# Substitutions in a nanobody designed against a spectrin calponin-homology domain

The target is the calponin-homology (CH) domain of human spectrin beta chain, non-erythrocytic 1.

Target sequence: KSAKDALLLWCQMKTAGYPNVNIHNFTTSWRDGMAFNALIHKHRPDLIDFDKLKKSNAHYNLQNAFNLAEQHLGLTKLLDPEDISVDHPDEKSIITYVVTYYHYFS

Starting nanobody (VHH), numbered sequentially rather than by an antibody scheme: EVQLVESGGGLVQPGGSLRLSCAASGFILGLWTTSWVRQAPGKGLEWIGRIDFFGDTNYNPSLKSLVTISRDNSKNTLYLQMNSLRAEDTATYYCARTGGLTGELAYWGQGTTVTVSS

Predicted complex (target, then binder):
């Protein structure tokens, strides 16, 4: 259908079965940082102890994912936790960053 | 495997129009930036333009008024519409995709030849 729909489906497929992860958009579904960590963990379970992450720790979760992706995967930190852990995070910014995960892991 | 297959080339008269197609397989076209590039006989490569994830296009300024790049994600196909064709537009036309983080055009099709002649 659309490129956005295809990327969303990829995210959903890769995070199937992850607790506290329900990706249905490229805005609010990403605010607590669990989705980013799930994508990394799916492909690199050695980097994240997913069972110890708490949905309530949005800033830590976001910082953890962005740091690990840069440090271990070479993905530029395009996002700051303060810009994502908000009521209305910017969709284009999230898509642009998540596409780098898709390109790396595909 | 990643494949790009161009089609739609042929003989066309000056002033004519032609739409080239690029069928992609092995990847989802809309998730990557893709470009059209051409090479006239005996000349170097000339970048025509690109289309990104969001559908935003960028063109070689010298060709901007003559070409339009579009994409049909349901058919996984990239298009190049060319209008007001001139003899100097005779070339082999290629579509190409980036190789990931570097941004370099790493995957190329075999090309389709357009000849503009009376």

The structures and binding effects described here may be plausible, but all are computed and none is measured.

## 1. p.Leu101Val

The first mutant shortens binder Leu101, a CDR3 residue with no consistent target contact, to valine. The substitution is predicted to be neutral, and the starting design is retained. Val101 lies against target Leu75 and Thr100, but these new contacts apparently add little.

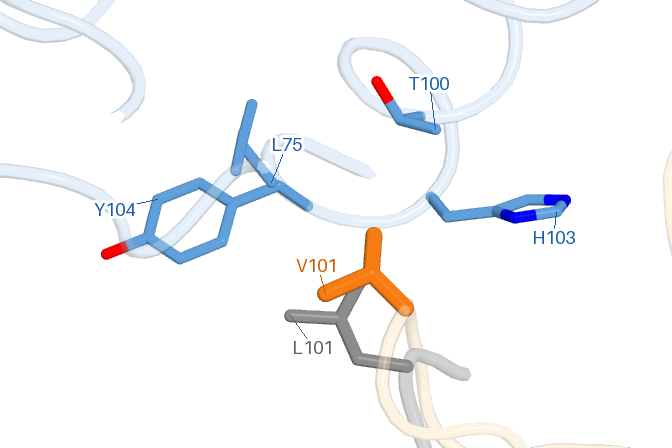
Close-up of p.Leu101Val, with the old side chain in gray, the new one in orange, and target Leu75, Thr100, His103 and Tyr104 in blue. Throughout, dashed lines are the polar contacts of just the one model drawn; the text goes by what most predictions agree on, which may be fewer bonds.

## 2. p.Trp32Phe

Binder Trp32, in CDR1, rests against target Tyr102 and His103 and is replaced by the smaller aromatic phenylalanine. Predicted affinity decreases relative to the starting design. Phe32 keeps both partners, and binder Leu101 gains a contact with target Tyr104. The broader indole of tryptophan probably covers the target's rings more fully than a phenyl group can.

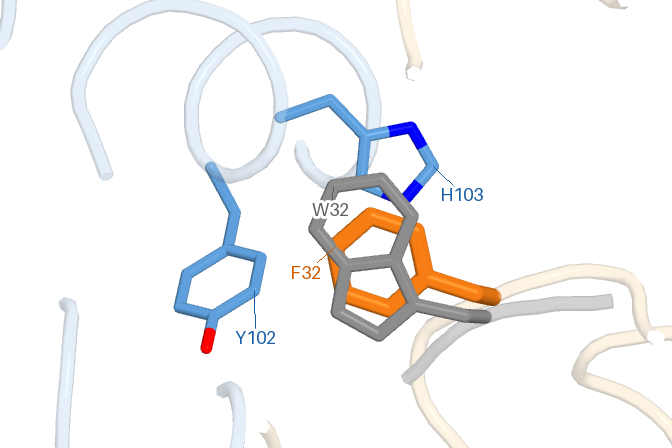
The p.Trp32Phe substitution beside target Tyr102 and His103.

## 3. p.Phe53Tyr

This substitution adds a hydroxyl to binder Phe53, a CDR2 residue that contacts Ala3, Leu7, Ile95 and Val99 on the target's helices. The result is a large predicted loss. The mutant cannot be placed reliably on the target, so its contacts are unknown. A likely explanation is that this nonpolar patch offers the hydroxyl neither room nor a hydrogen-bond partner.

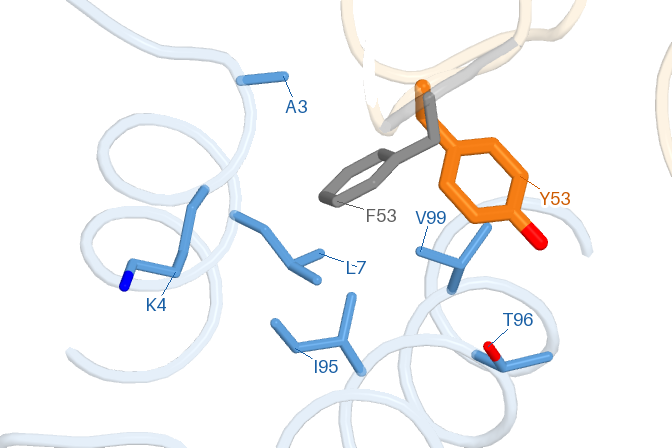
The p.Phe53Tyr substitution with target Ala3, Lys4, Leu7, Ile95, Thr96 and Val99.

## 4. p.Leu101Gln

Binder Leu101, which has no stable partner in the starting design, becomes a polar glutamine. The change is computed to be slightly favorable and is carried forward. Gln101 only grazes target Gly74, Leu75 and Tyr104. An amide may suit a partly exposed position at the edge of the interface, although such light contacts do not establish a cause.

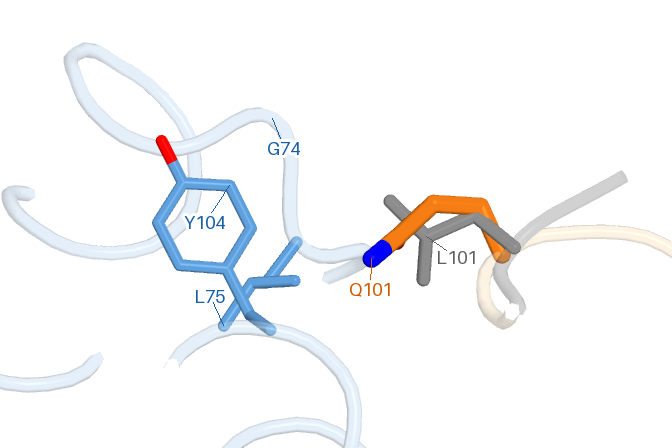
The p.Leu101Gln substitution near target Gly74, Leu75 and Tyr104.

## 5. p.Phe53Met

In the design now carrying Gln101, flexible methionine replaces binder Phe53, whose ring meets target Ala3, Leu7, Ile95 and Val99. Predicted affinity is essentially unchanged, and phenylalanine stays.

Met53 retains only the Val99 contact. Elsewhere, binder Leu31 exchanges target Ala6 for Val99, and binder Gln101 settles against target Leu75. A nonpolar side chain no bulkier than phenylalanine seems acceptable here, perhaps because other residues compensate.

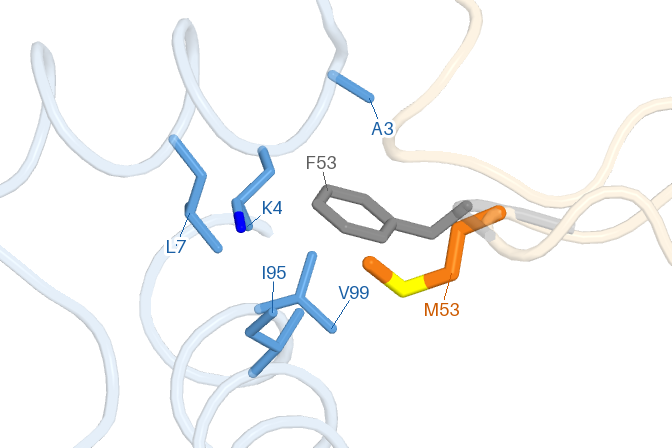
View of p.Phe53Met with target Ala3, Lys4, Leu7, Ile95 and Val99.

## 6. p.Phe53Val

The same binder ring, which spans target Ala3, Leu7, Ile95 and Val99, is exchanged for a small, branched valine. The predicted effect is neutral, leaving the best design so far as it is.

Val53 reaches only target Val99, while binder Gln101 gains target Leu75 and binder Leu31 loses target Ala6. Given the tyrosine result, this site appears to tolerate being underfilled better than it tolerates added bulk or polarity.

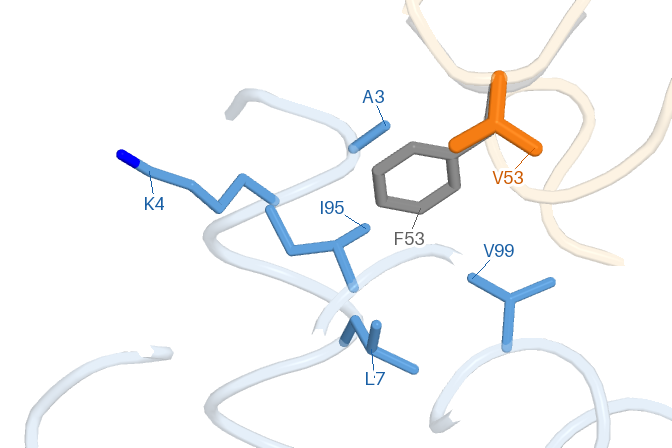
View of p.Phe53Val with target Ala3, Lys4, Leu7, Ile95 and Val99.

## 7. p.Trp32Phe

Phenylalanine again replaces binder Trp32 against target Tyr102 and His103, this time with Gln101 present in the binder. The substitution is predicted to be deleterious and is not kept. Phe32 touches the same partners, but neighboring binder Leu31 loses target Ala6 and Leu7. Besides supplying more surface, the indole may help position the adjacent part of CDR1.

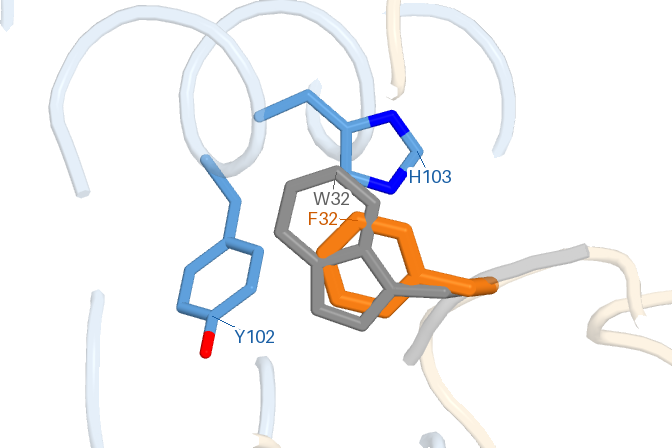
Close-up of p.Trp32Phe with target Tyr102 and His103.

## 8. p.Gly100His

Binder Gly100, in CDR3, makes only marginal contact with target His103 and is changed to histidine. Compared with the best design so far, the change is computed to be unfavorable.

His100 forms a hydrogen bond to the backbone of target His103, yet binder Leu31 loses its contacts with target Ala6 and Leu7. Accommodating the rigid ring may shift the binder enough to cost more than the new bond returns.

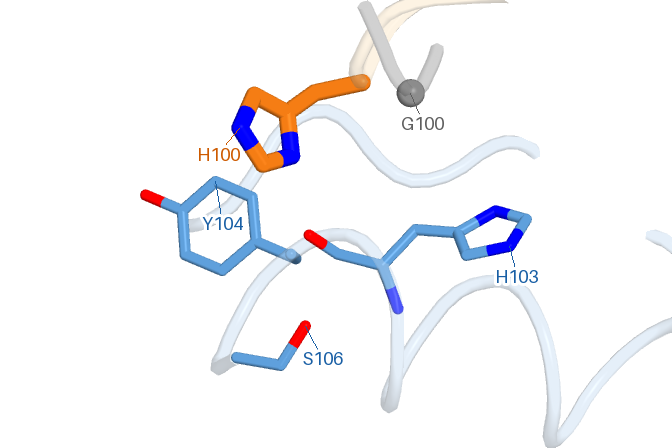
The p.Gly100His substitution with target His103, Tyr104 and Ser106.

## 9. p.Phe54Asp

Binder Phe54, in CDR2, lies against target Lys92 and Ile95, and this mutant puts a negatively charged aspartate in its place. Predicted affinity decreases sharply, and no dependable binding arrangement emerges. Aspartate could in principle pair with the lysine, but the ring probably serves to cover Ile95 and the lysine's hydrocarbon stem, which a short carboxylate side chain does poorly.

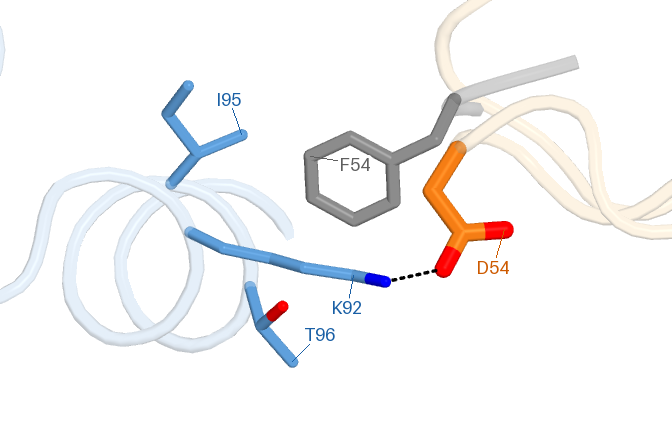
The p.Phe54Asp substitution with target Lys92, Ile95 and Thr96.

## 10. p.Phe54Gln

Glutamine, which is polar but uncharged, next replaces binder Phe54 at its contact with target Lys92 and Ile95. The predicted effect is strongly negative, so phenylalanine is retained. The binder's placement is again uncertain. Because the amide fares like the carboxylate, loss of the large nonpolar ring is a likelier cause than charge alone.

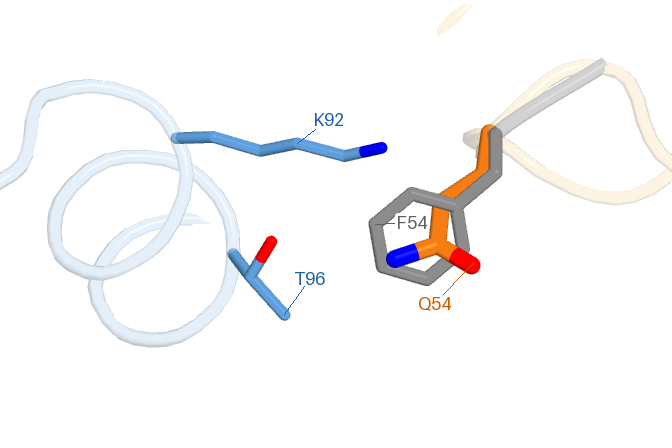
View of p.Phe54Gln with target Lys92 and Thr96, the previous binder superimposed on the new pose.

## 11. p.Gly100Gln

Binder Gly100, which just brushes target His103, is changed to glutamine. There is neither a clear predicted gain nor a loss, and glycine stays. Gln100 hydrogen-bonds to the backbone of target Ser106. Its flexible side chain may fit more easily than the histidine ring, but with neither residue does an added hydrogen bond improve predicted binding.

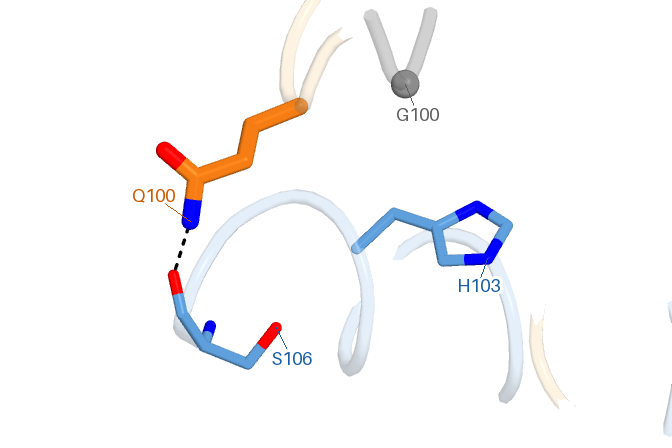
The p.Gly100Gln substitution beside target His103 and Ser106.

## 12. p.Gly30Met

In CDR1, binder Gly30 has only a glancing contact with target Ala3 and is replaced by methionine. Predicted affinity increases, and this mutant, carrying Met30 and Gln101, becomes the best design so far.

Met30 lies across target Ser2 and Ala3. Binder Gln101 also gains firmer contact with target Leu75, while binder Leu31 loses target Leu7. The long side chain probably helps by extending the buried surface toward the domain's N terminus, where glycine offers very little.

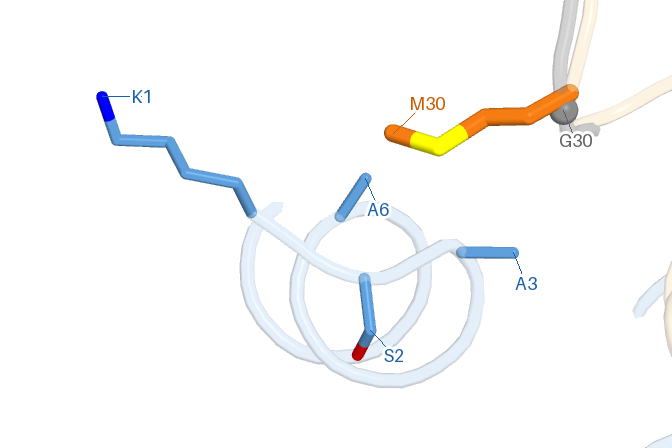
Close-up of p.Gly30Met with target Lys1, Ser2, Ala3 and Ala6.

## 13. p.Phe53Trp

Binder Phe53, which now contacts target Lys4 as well as Ala3, Leu7, Ile95 and Val99, is enlarged to tryptophan. The substitution is computed to be highly unfavorable and is dropped. The modelled complex is too uncertain for contacts to be assigned. A size limit would account for all the variants at this position, since methionine and valine are tolerated whereas the larger tyrosine and tryptophan are not.

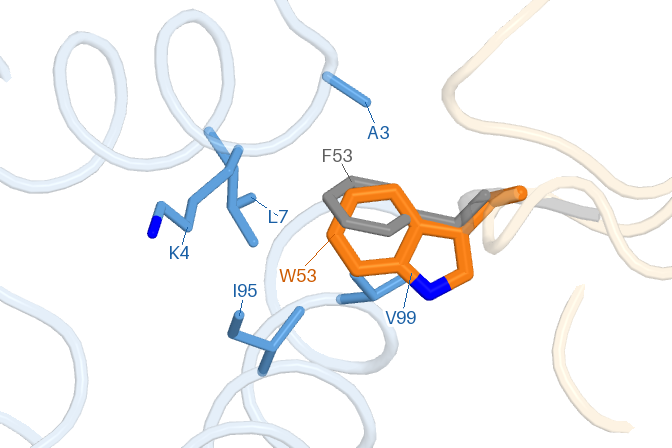
The p.Phe53Trp substitution with target Ala3, Lys4, Leu7, Ile95 and Val99.

## 14. p.Gln101Leu

With Met30 in place, binder Gln101 rests on target Leu75, and this mutant restores the original leucine. The reversal is predicted to be neutral, and Gln101 is kept.

Leu101 contacts target Leu75 and Tyr104. Meanwhile, binder Phe53 loses target Lys4, and a salt bridge between binder Asp56 and target Lys92 disappears. These changes may offset one another, and glutamine's earlier advantage appears marginal or dependent on the surrounding sequence.

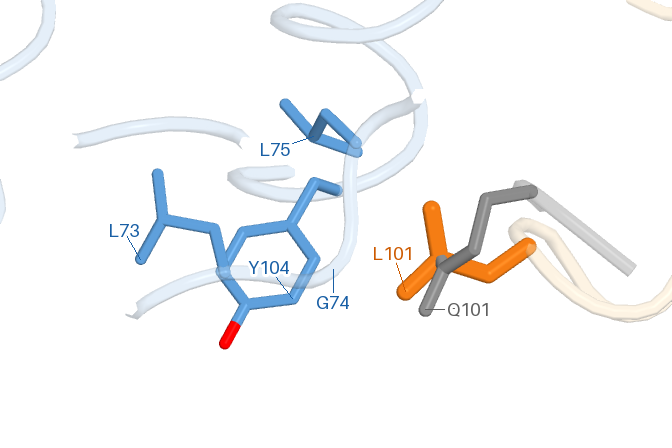
View of p.Gln101Leu with target Leu73, Gly74, Leu75 and Tyr104.

## 15. p.Trp32Thr

Small, polar threonine replaces binder Trp32, the partner of target Tyr102 and His103. A predicted loss follows, and tryptophan remains.

Thr32 still touches both residues, but the surrounding interface rearranges. Binder Ile28 gains a backbone hydrogen bond with target Tyr102, binder Arg97 bonds to the backbone of target His103, and binder Leu31 regains target Leu7. Binder Phe53, Asp56 and Gln101 lose target Lys4, Lys92 and Leu75, respectively. The new interactions apparently cannot make up for these losses and the missing indole.

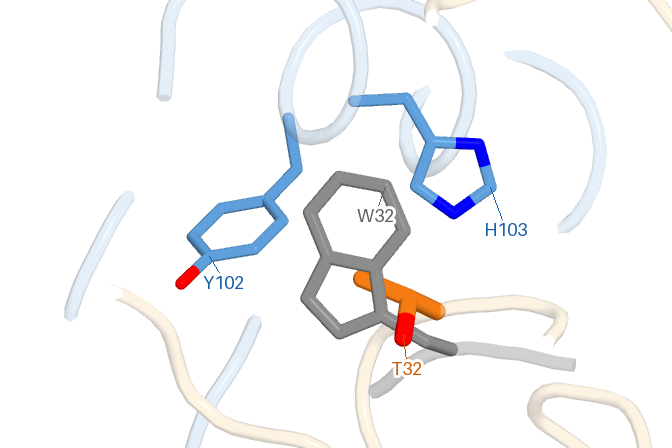
The p.Trp32Thr substitution beside target Tyr102 and His103.

## 16. p.Gly99Asp

Binder Gly99, a CDR3 residue with no persistent target contact, is changed to aspartate. The substitution is predicted to be beneficial and joins Met30 and Gln101 in the best design so far.

Asp99 has no regular partner on the target either, and binder Gln101 loses target Leu75, so the contacts do not explain the result. Reduced loop flexibility or a longer-range electrostatic effect is possible, but both are conjecture.

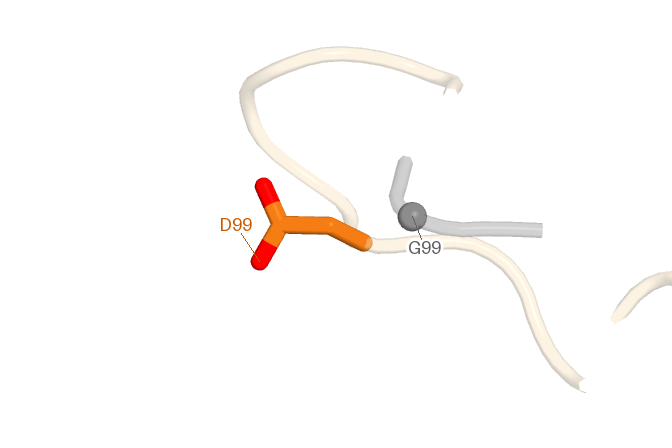
Close-up of p.Gly99Asp, with no target residue near enough to be drawn.

## 17. p.Trp32Phe

In the binder carrying Met30, Asp99 and Gln101, Trp32 still sits against target Tyr102 and His103 and is changed to phenylalanine. The predicted loss is large, and the substitution is rejected. No trustworthy binding geometry is obtained. The direction agrees with the other mutants at this position and suggests a need for the full indole, although the greater severity here is unexplained.

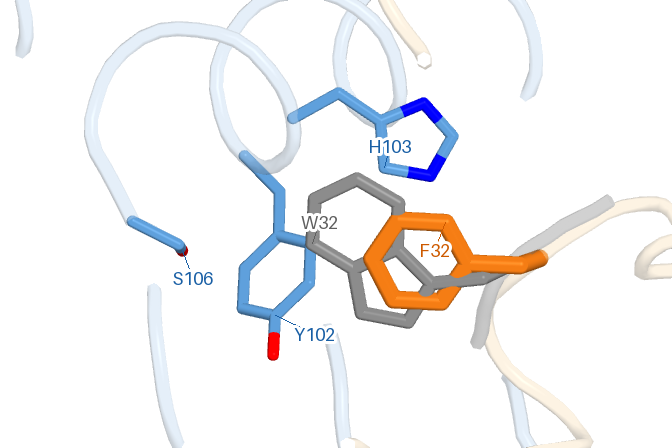
The p.Trp32Phe substitution with target Tyr102, His103 and Ser106.

## Final design and what the predictions favor

The best design overall is mutant 16, which combines p.Gly30Met, p.Gly99Asp and p.Leu101Gln. It shows a large predicted gain over the starting nanobody, and its interface is modelled with moderate confidence.

Final sequence: EVQLVESGGGLVQPGGSLRLSCAASGFILMLWTTSWVRQAPGKGLEWIGRIDFFGDTNYNPSLKSLVTISRDNSKNTLYLQMNSLRAEDTATYYCARTDGQTGELAYWGQGTTVTVSS

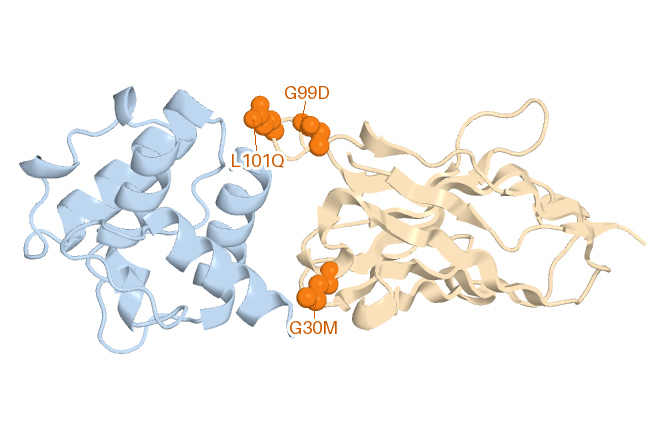
The whole final complex, with the target in pale blue, the binder in pale orange and the side chains that differ from the start as orange spheres.

The predictions favor a mainly nonpolar interface carried by CDR1 and CDR2. In CDR1, they prefer tryptophan at position 32 against target Tyr102 and His103, and methionine over glycine at position 30 against target Ser2 and Ala3. Between them, binder Leu31 contacts target Ala3, Ala6 and Tyr102 and makes a backbone hydrogen bond with His103.

In CDR2, position 53 calls for a nonpolar side chain no larger than phenylalanine, facing target Ala3, Leu7, Ile95 and Val99. Position 54 favors phenylalanine over the polar alternatives tried, covering target Lys92 and Ile95, while binder Asp56 forms a salt bridge with the same lysine. Neither Leu31 nor Asp56 is varied, so their roles rest on modelled contacts alone.

CDR3 appears more permissive. Aspartate is favored over glycine at position 99 despite lacking direct contact, and position 100 accepts glycine or glutamine. Position 101 tolerates leucine, valine or glutamine, with at most a slight preference for glutamine, which in the final design lies against target Tyr104 and hydrogen-bonds to its backbone.

The predictions argue against shrinking binder Trp32, enlarging Phe53, making Phe54 polar or acidic, and placing histidine at position 100. An added hydrogen bond is not by itself a sign of higher predicted affinity, particularly when nonpolar contacts are lost elsewhere.